Biochemist: Which surface of the target, a phage portal protein from Bacillota, does this 88-residue minibinder cover?

Target: MDIYLSINNREQVIRLPVVPKEIKIQSDMDNTTFNTITLGDIKLIGLPALKTVSIQSFFPQQEYSFTRDKTYKGWEYVEIIVAWKARREPIRLIITETPINMACTIESFEYGPQDGTGDVYYTLSLSEFKFVQLEQRSV

Starting binder: QHDPEIDRLILRGEAADFAESVVEAFRQRGYISAAEHARYRRKIRRLRSGGVSSRDIARLMRDFFEANRDRLSDRAYRNAMDYVRALQ

Modelled complex:
Amino acid sequence: MDIYLSINNREQVIRLPVVPKEIKIQSDMDNTTFNTITLGDIKLIGLPALKTVSIQSFFPQQEYSFTRDKTYKGWEYVEIIVAWKARREPIRLIITETPINMACTIESFEYGPQDGTGDVYYTLSLSEFKFVQLEQRSV
Amino acid sequence: QHDPEIDRLILRGEAADFAESVVEAFRQRGYISAAEHARYRRKIRRLRSGGVSSRDIARLMRDFFEANRDRLSDRAYRNAMDYVRALQ
Repeated sequence: MDIYLSINNREQVIRLPVVPKEIKIQSDMDNTTFNTITLGDIKLIGLPALKTVSIQSFFPQQEYSFTRDKTYKGWEYVEIIVAWKARREPIRLIITETPINMACTIESFEYGPQDGTGDVYYTLSLSEFKFVQLEQRSV
Repeated sequence: QHDPEIDRLILRGEAADFAESVVEAFRQRGYISAAEHARYRRKIRRLRSGGVSSRDIARLMRDFFEANRDRLSDRAYRNAMDYVRALQ
């Protein structure tokens, strides 16, 4: 199982060097509850909320035998993701061996040292992005 | 340094997102019924989860644009078909 992030189709693609211990997709319903005098609480079934996912891992500053990719080191991954966030464009999350392949917005990106190794620990928070066809996308 | 499989997965995701956005836009404009909208959304959902390529999604969108040809200006039709060709 590998995790890939990409921007603008295949303009830039990165493979996360360390797969997190777990990764969960949050998929909520936007339901509404009304309190009534005669029937008590009733619930209206709503539409699905946008999916969210949080990735918690680290970017190795040094080589480890367990890294999945060695193209970049530590702060170089941070520079890439910060630059992507600044573009205000969606990115694509792909988790291999799963059906997860979705466009996302970067909701937040927290990063920094944790254990004195020089490795950069991070939390990347993503939300599903749904394209809206306001103009023709055929170019 | 891409695995060719990852390139295919990225392009498939891009194609499926395009298809969904177009079908949604046509529904919002009233060009297709709610039943047609639901049917195409189910088709796209199946294509996302299958072992299909962007080429299969392109065929679906070609059929979609042909079925709705009367709703498109000549320019919009050409632009739509140019994009479909880029997915193949």

Structural biologist: Its first helix lies across strands bearing the target's Tyr4, Val13, Arg92 and Ile94, and loops bearing Asn9, Arg10, Phe131 and Gln133. All structures and binding changes here are computed rather than measured.

Biochemist: What does glutamate in place of the binder's Asn79 do?

Structural biologist: It is predicted to be advantageous and becomes the baseline. Asn79, in helix 4, grazes target Ser138, while glutamate has no lasting contact, so the contacts leave the gain unexplained.

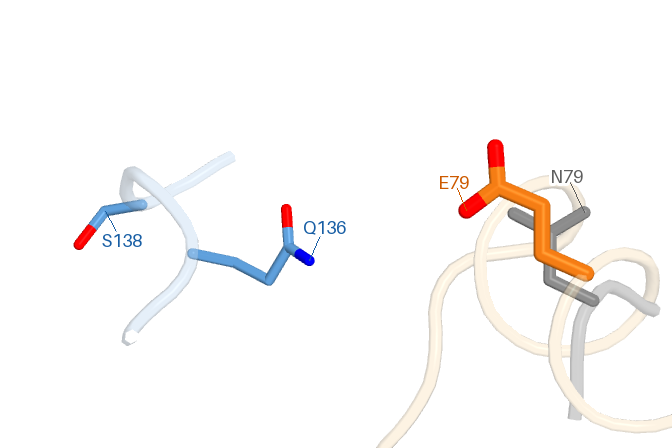
Glutamate (orange) in place of Asn79 (gray), with target Gln136 and Ser138 (blue). Only one of the repeated predictions is pictured each time, with dashes for its possible hydrogen bonds; a bond that most other predictions lack is treated as absent in the text.

Biochemist: And threonine in place of Ile6, lysine in place of Ile10 and leucine in place of Glu14?

Structural biologist: That scores far below the baseline, with no reliable placement. In helix 1, Ile6 meets target Tyr4, Ile10 meets Val13 and Ile94, and Glu14 forms a salt bridge with Arg92. Polar groups may suit those greasy contacts poorly, but no mutation is isolated.

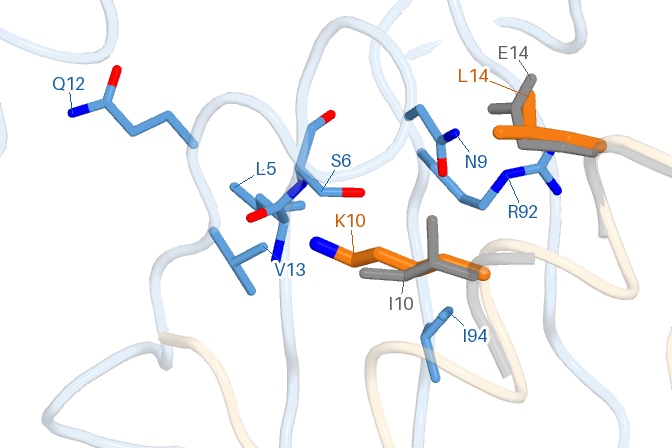
Lysine and leucine in place of Ile10 and Glu14, overlaid on the earlier pose near target Val13, Arg92 and Ile94.

Biochemist: Leucine in place of Ile6, glutamate in place of Asp17 and valine in place of Phe18?

Structural biologist: Predicted affinity is much lower, and the pose is uncertain. Originally Ile6 touches target Tyr4, Asp17 pairs with Arg92 and Phe18 skims Gln133. Altered shape or reach could matter at any of them.

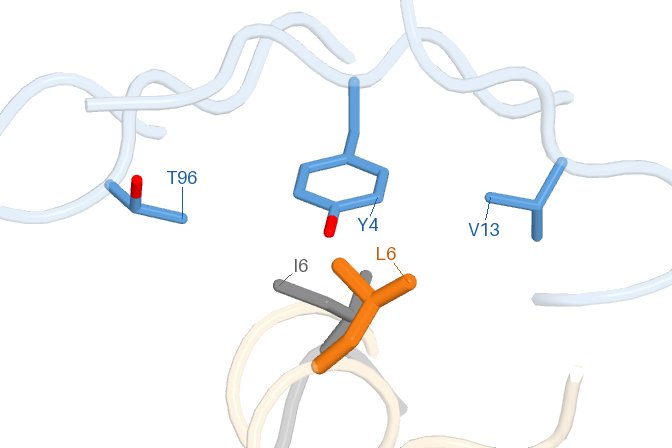
Leucine in place of Ile6, with target Tyr4, Val13 and Thr96.

Biochemist: What about methionine in place of Glu14?

Structural biologist: It is predicted to be harmful. Methionine still touches target Asn9 but, being uncharged, forfeits the Arg92 salt bridge. The binder shifts, perhaps as a result, losing hydrogen bonds from its Gly13 backbone to Arg92 and its Ser21 to Gln133.

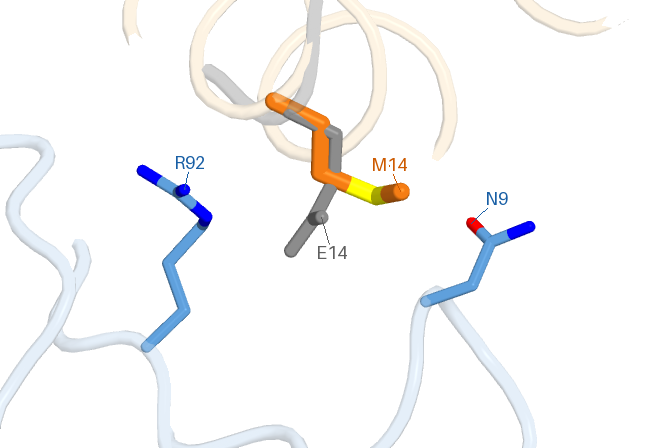
Methionine in place of Glu14, with target Asn9 and Arg92.

Biochemist: Aspartate in place of His2, alanine in place of Glu5, methionine in place of Ile10 and arginine in place of Ser21?

Structural biologist: Together they are predicted to be very damaging, leaving no trustworthy pose. Glu5 has no steady partner, but His2 and Ile10 rest on target Val13, and Ser21 on Phe131. Bulky arginine might not fit there, though the blame cannot be divided.

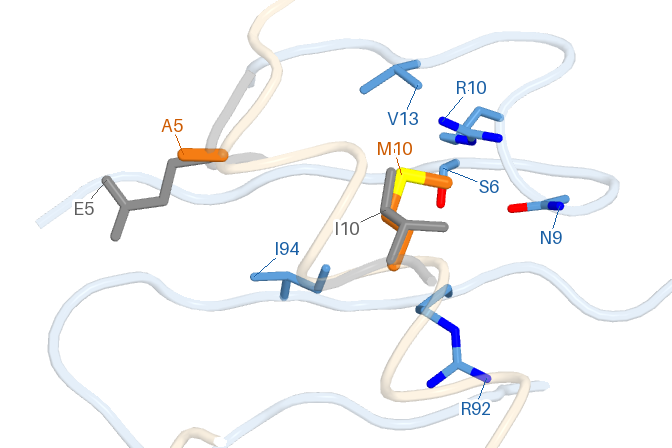
Methionine and alanine in place of Ile10 and Glu5, overlaid on the earlier pose near target Val13 and Ile94.

Biochemist: Proline in place of Asp3, methionine in place of Glu14 and tyrosine in place of Phe18?

Structural biologist: This round scores above the baseline, and all three carry forward. In the opening loop, proline gains a contact with target Tyr4 that aspartate lacks. Met14 again keeps Asn9 without the salt bridge, and Tyr18, like phenylalanine, only brushes Gln133. Since methionine alone scores lower, its companions presumably compensate, possibly through proline's ring lying against the aromatic Tyr4.

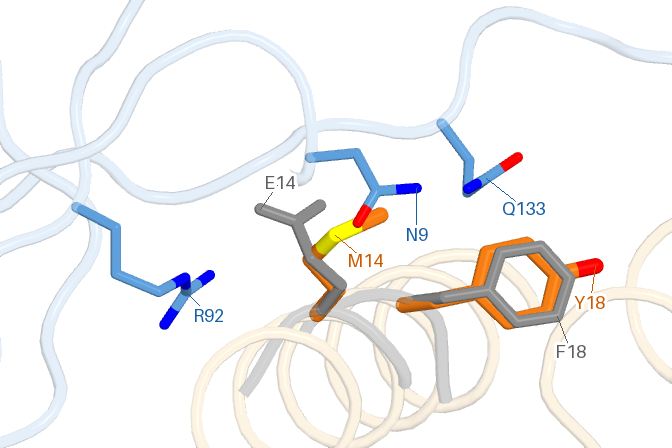
Methionine and tyrosine in place of Glu14 and Phe18, with target Asn9, Arg92 and Gln133.

Biochemist: Glutamine in place of Leu11, phenylalanine in place of Asp17 and lysine in place of Arg75?

Structural biologist: Predicted affinity is far lower. Position 11 still touches target Arg10, and position 75 stays unengaged. Phe17 trades the Arg92 salt bridge and Phe131 contact for target Ala103, Phe129 and Lys130. The binder moves, and its Ser21 and Val22 lose Gln133. The missing charge is a plausible cause.

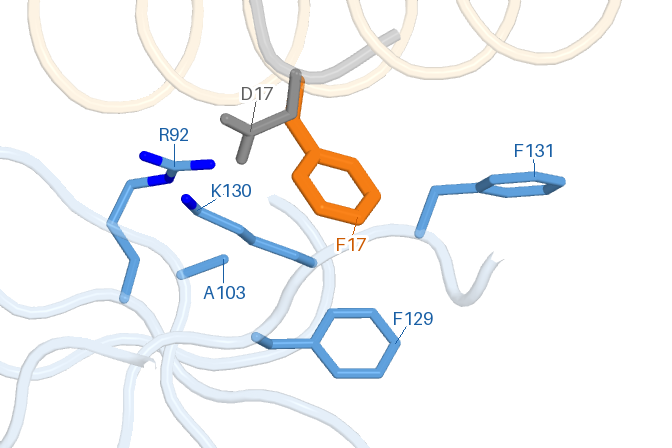
Phenylalanine in place of Asp17, with target Arg92, Ala103, Phe129 and Phe131.

Biochemist: How does histidine in place of Arg75 fare?

Structural biologist: It is predicted to be tolerated, with essentially no change, and is not kept. Neither side chain at this helix 4 position steadily contacts the target.

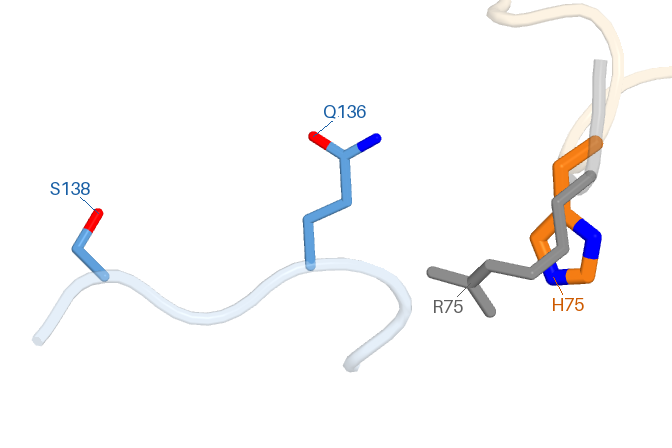
Histidine in place of Arg75, with target Gln136 and Ser138.

Biochemist: And glutamate in place of Gln28?

Structural biologist: That scores about level, so the baseline stands. This helix 1 position has no lasting target partner, with or without the charge.

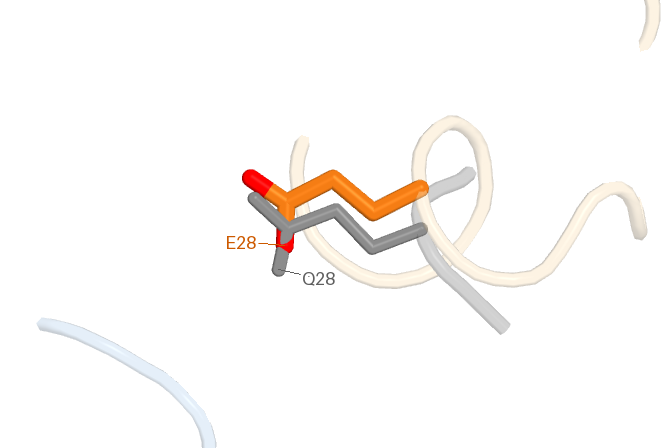
Glutamate in place of Gln28, with no target residue close enough to draw.

Biochemist: Valine in place of Ile6?

Structural biologist: The mutation is predicted to be harmless but no better, and is not adopted. Valine keeps the contact with target Tyr4, while the binder's Ile10 picks up Ile94. A smaller branched hydrophobe apparently suffices.

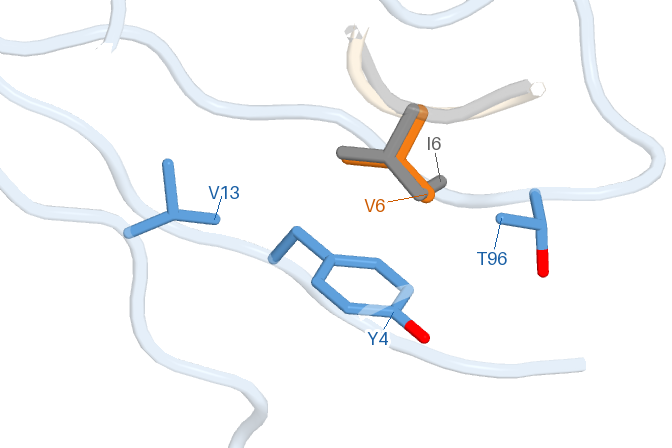
Valine in place of Ile6, with target Tyr4, Val13 and Thr96.

Biochemist: Leucine in place of Ile10, valine in place of Leu11 and valine in place of Ala76?

Structural biologist: The combination scores far below the baseline. Leu10 retains target Arg10 and Arg92, loses Asn9, and adds Ser6, Val13 and Ile94. Position 11 keeps Arg10, and position 76, in helix 4, remains without a partner. Touching more residues need not mean fitting better.

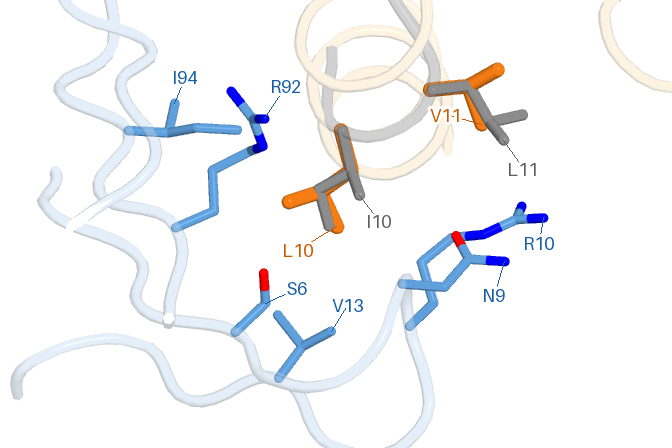
Leucine and valine in place of Ile10 and Leu11, with target Asn9, Arg10 and Ile94.

Biochemist: What happens with tyrosine in place of Leu11?

Structural biologist: Predicted affinity is lower. Leucine lies against target Arg10, and tyrosine loses that contact, perhaps because its rigid ring fits poorly. New contacts from the binder's Arg48 to the target's Asn101 backbone, and from its Ser49 to Pro99, apparently fail to compensate.

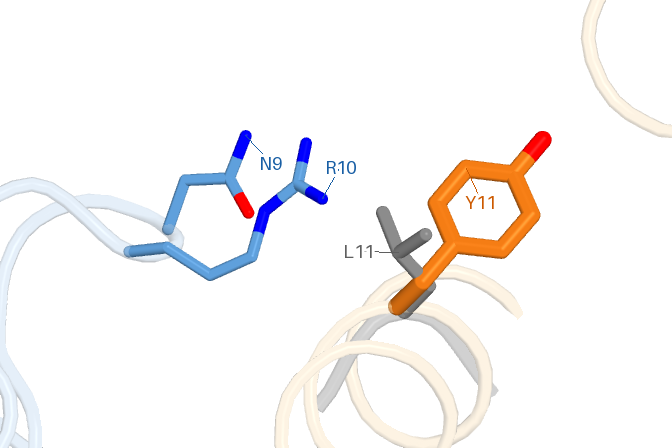
Tyrosine in place of Leu11, with target Asn9 and Arg10.

Biochemist: Alanine in place of Asp17?

Structural biologist: This alone is predicted to be severely damaging, and the binder cannot be placed with confidence. Aspartate pairs with target Arg92 and rests against Phe131. Alanine has no carboxylate, which suggests that this salt bridge anchors the helix.

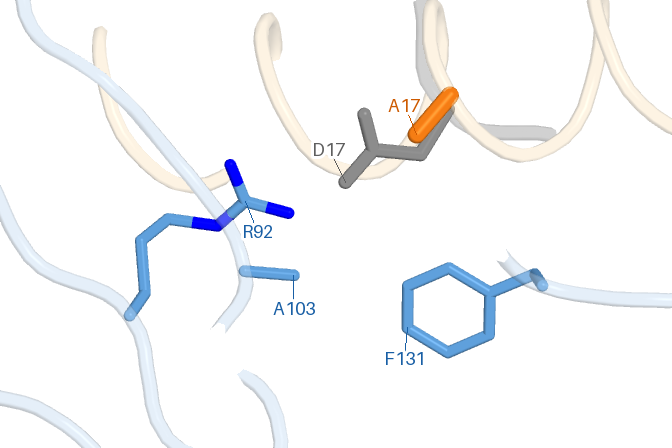
Alanine in place of Asp17, overlaid on the earlier pose near target Arg92 and Phe131.

Biochemist: Serine in place of His2, lysine in place of Leu9 and methionine in place of Arg29?

Structural biologist: They are predicted to be very harmful, with no dependable pose. In the baseline, His2 touches target Val13, Leu9 covers Ile94, and Arg29 hydrogen-bonds to the Leu134 backbone. Putting a charge against Ile94 or removing that hydrogen bond could each contribute.

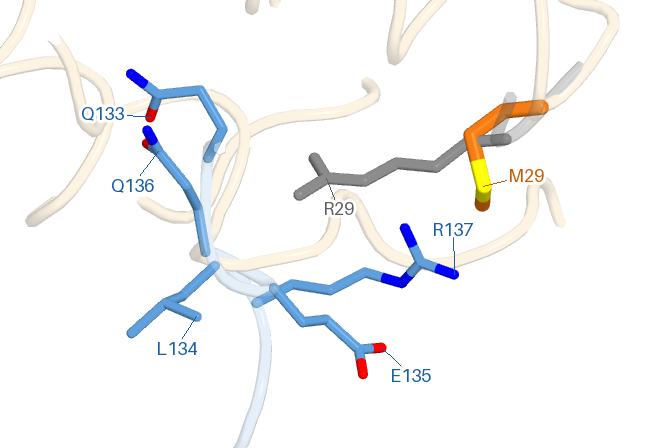
Methionine in place of Arg29, overlaid on the earlier pose near target Gln133, Leu134 and Glu135.

Biochemist: Alanine in place of Pro3, valine in place of Ile10, phenylalanine in place of Asp17 and alanine in place of Ser21?

Structural biologist: This round scores far below the baseline, and its placement is unclear. It disturbs residues that meet target Tyr4, Asn9, Arg92 and Gln133, respectively. Losing Asp17 might be enough, but the others may contribute.

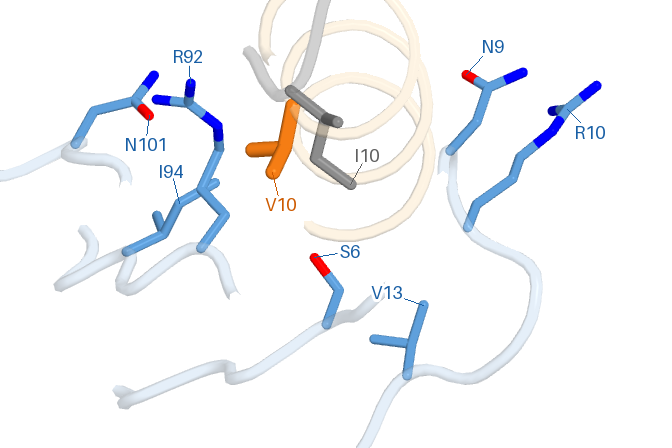
Valine in place of Ile10, with target Asn9, Arg10 and Arg92.

Biochemist: And leucine in place of Ile10 by itself?

Structural biologist: Predicted affinity is lower. Leucine exchanges target Asn9 for Ser6 and Ile94, and the binder's Pro3 loses Tyr4. The side chains are isomers, so branching seems to matter here.

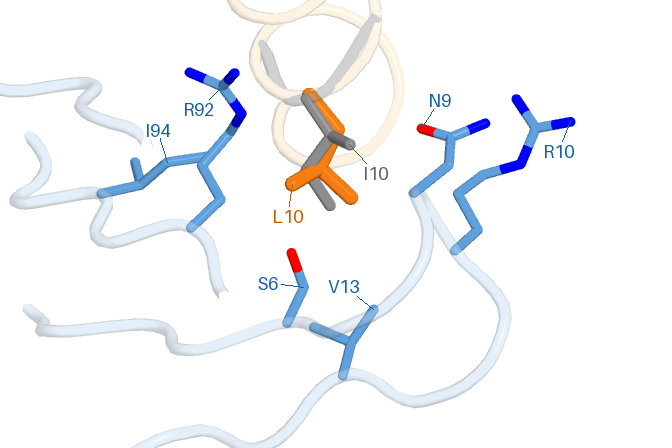
Leucine in place of Ile10, with target Ser6, Asn9 and Ile94.

Biochemist: Glutamate in place of Gln28, isoleucine in place of Lys43, isoleucine in place of Gly50 and glutamate in place of Ala67?

Structural biologist: The set is predicted to be helpful, and all four are kept. Unlike glycine, Ile50 reaches from its loop to target Thr98 and Pro99, plausibly adding hydrophobic packing. Positions 28, 43 and 67, in helices 1, 2 and 3, make no steady contact before or after. The binder's Arg29 also gains a hydrogen bond to the target's Gln133 backbone. No single mutation can take the credit.

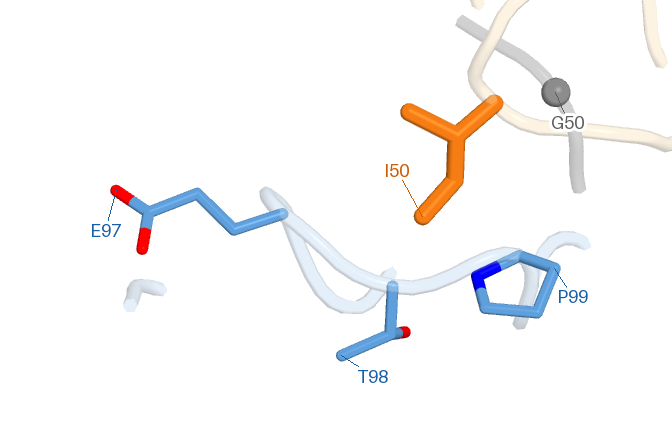
Isoleucine in place of Gly50, with the old binder overlaid on the new pose near target Thr98 and Pro99.

Biochemist: Which design is best overall?

Structural biologist: That one, which scores far above the start and has a confidently predicted interface: QHPPEIDRLILRGMAADYAESVVEAFRERGYISAAEHARYRRIIRRLRSIGVSSRDIARLMRDFFEENRDRLSDRAYREAMDYVRALQ

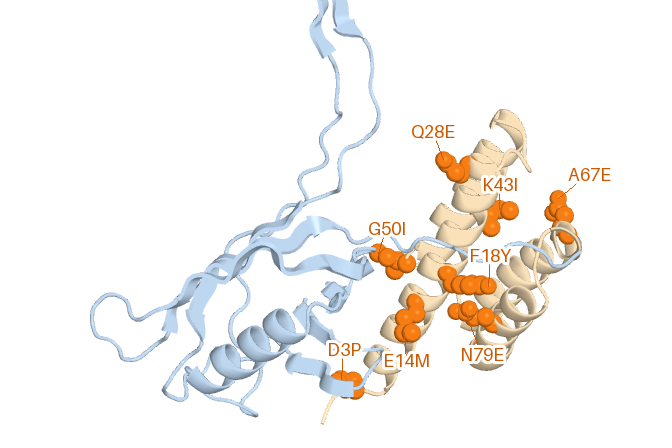
The final complex, with the target pale blue, the binder pale orange and side chains differing from the start as orange spheres.

Biochemist: So what does this target want from a binder?

Structural biologist: The predictions favor an interface carried by helix 1, with Asp17 pairing with target Arg92, Ile10 fitting among Asn9, Arg10, Arg92 and Ile94, and isoleucine or valine at position 6 against Tyr4. Less directly supported are Leu9 on target Ile94, a small Ser21 beside Phe131, Arg29 bonding to the target backbone and a hydrophobic Ile50 on Pro99. The binder's Ser73 and Arg75 also reach target Glu135 in the final model.

They disfavor removing the charge at position 17, leucine at 10 and tyrosine at 11. Methionine at 14 is favored only alongside Pro3 and Tyr18, and lysine at 9 or 10 looks risky, though it appears only in combinations.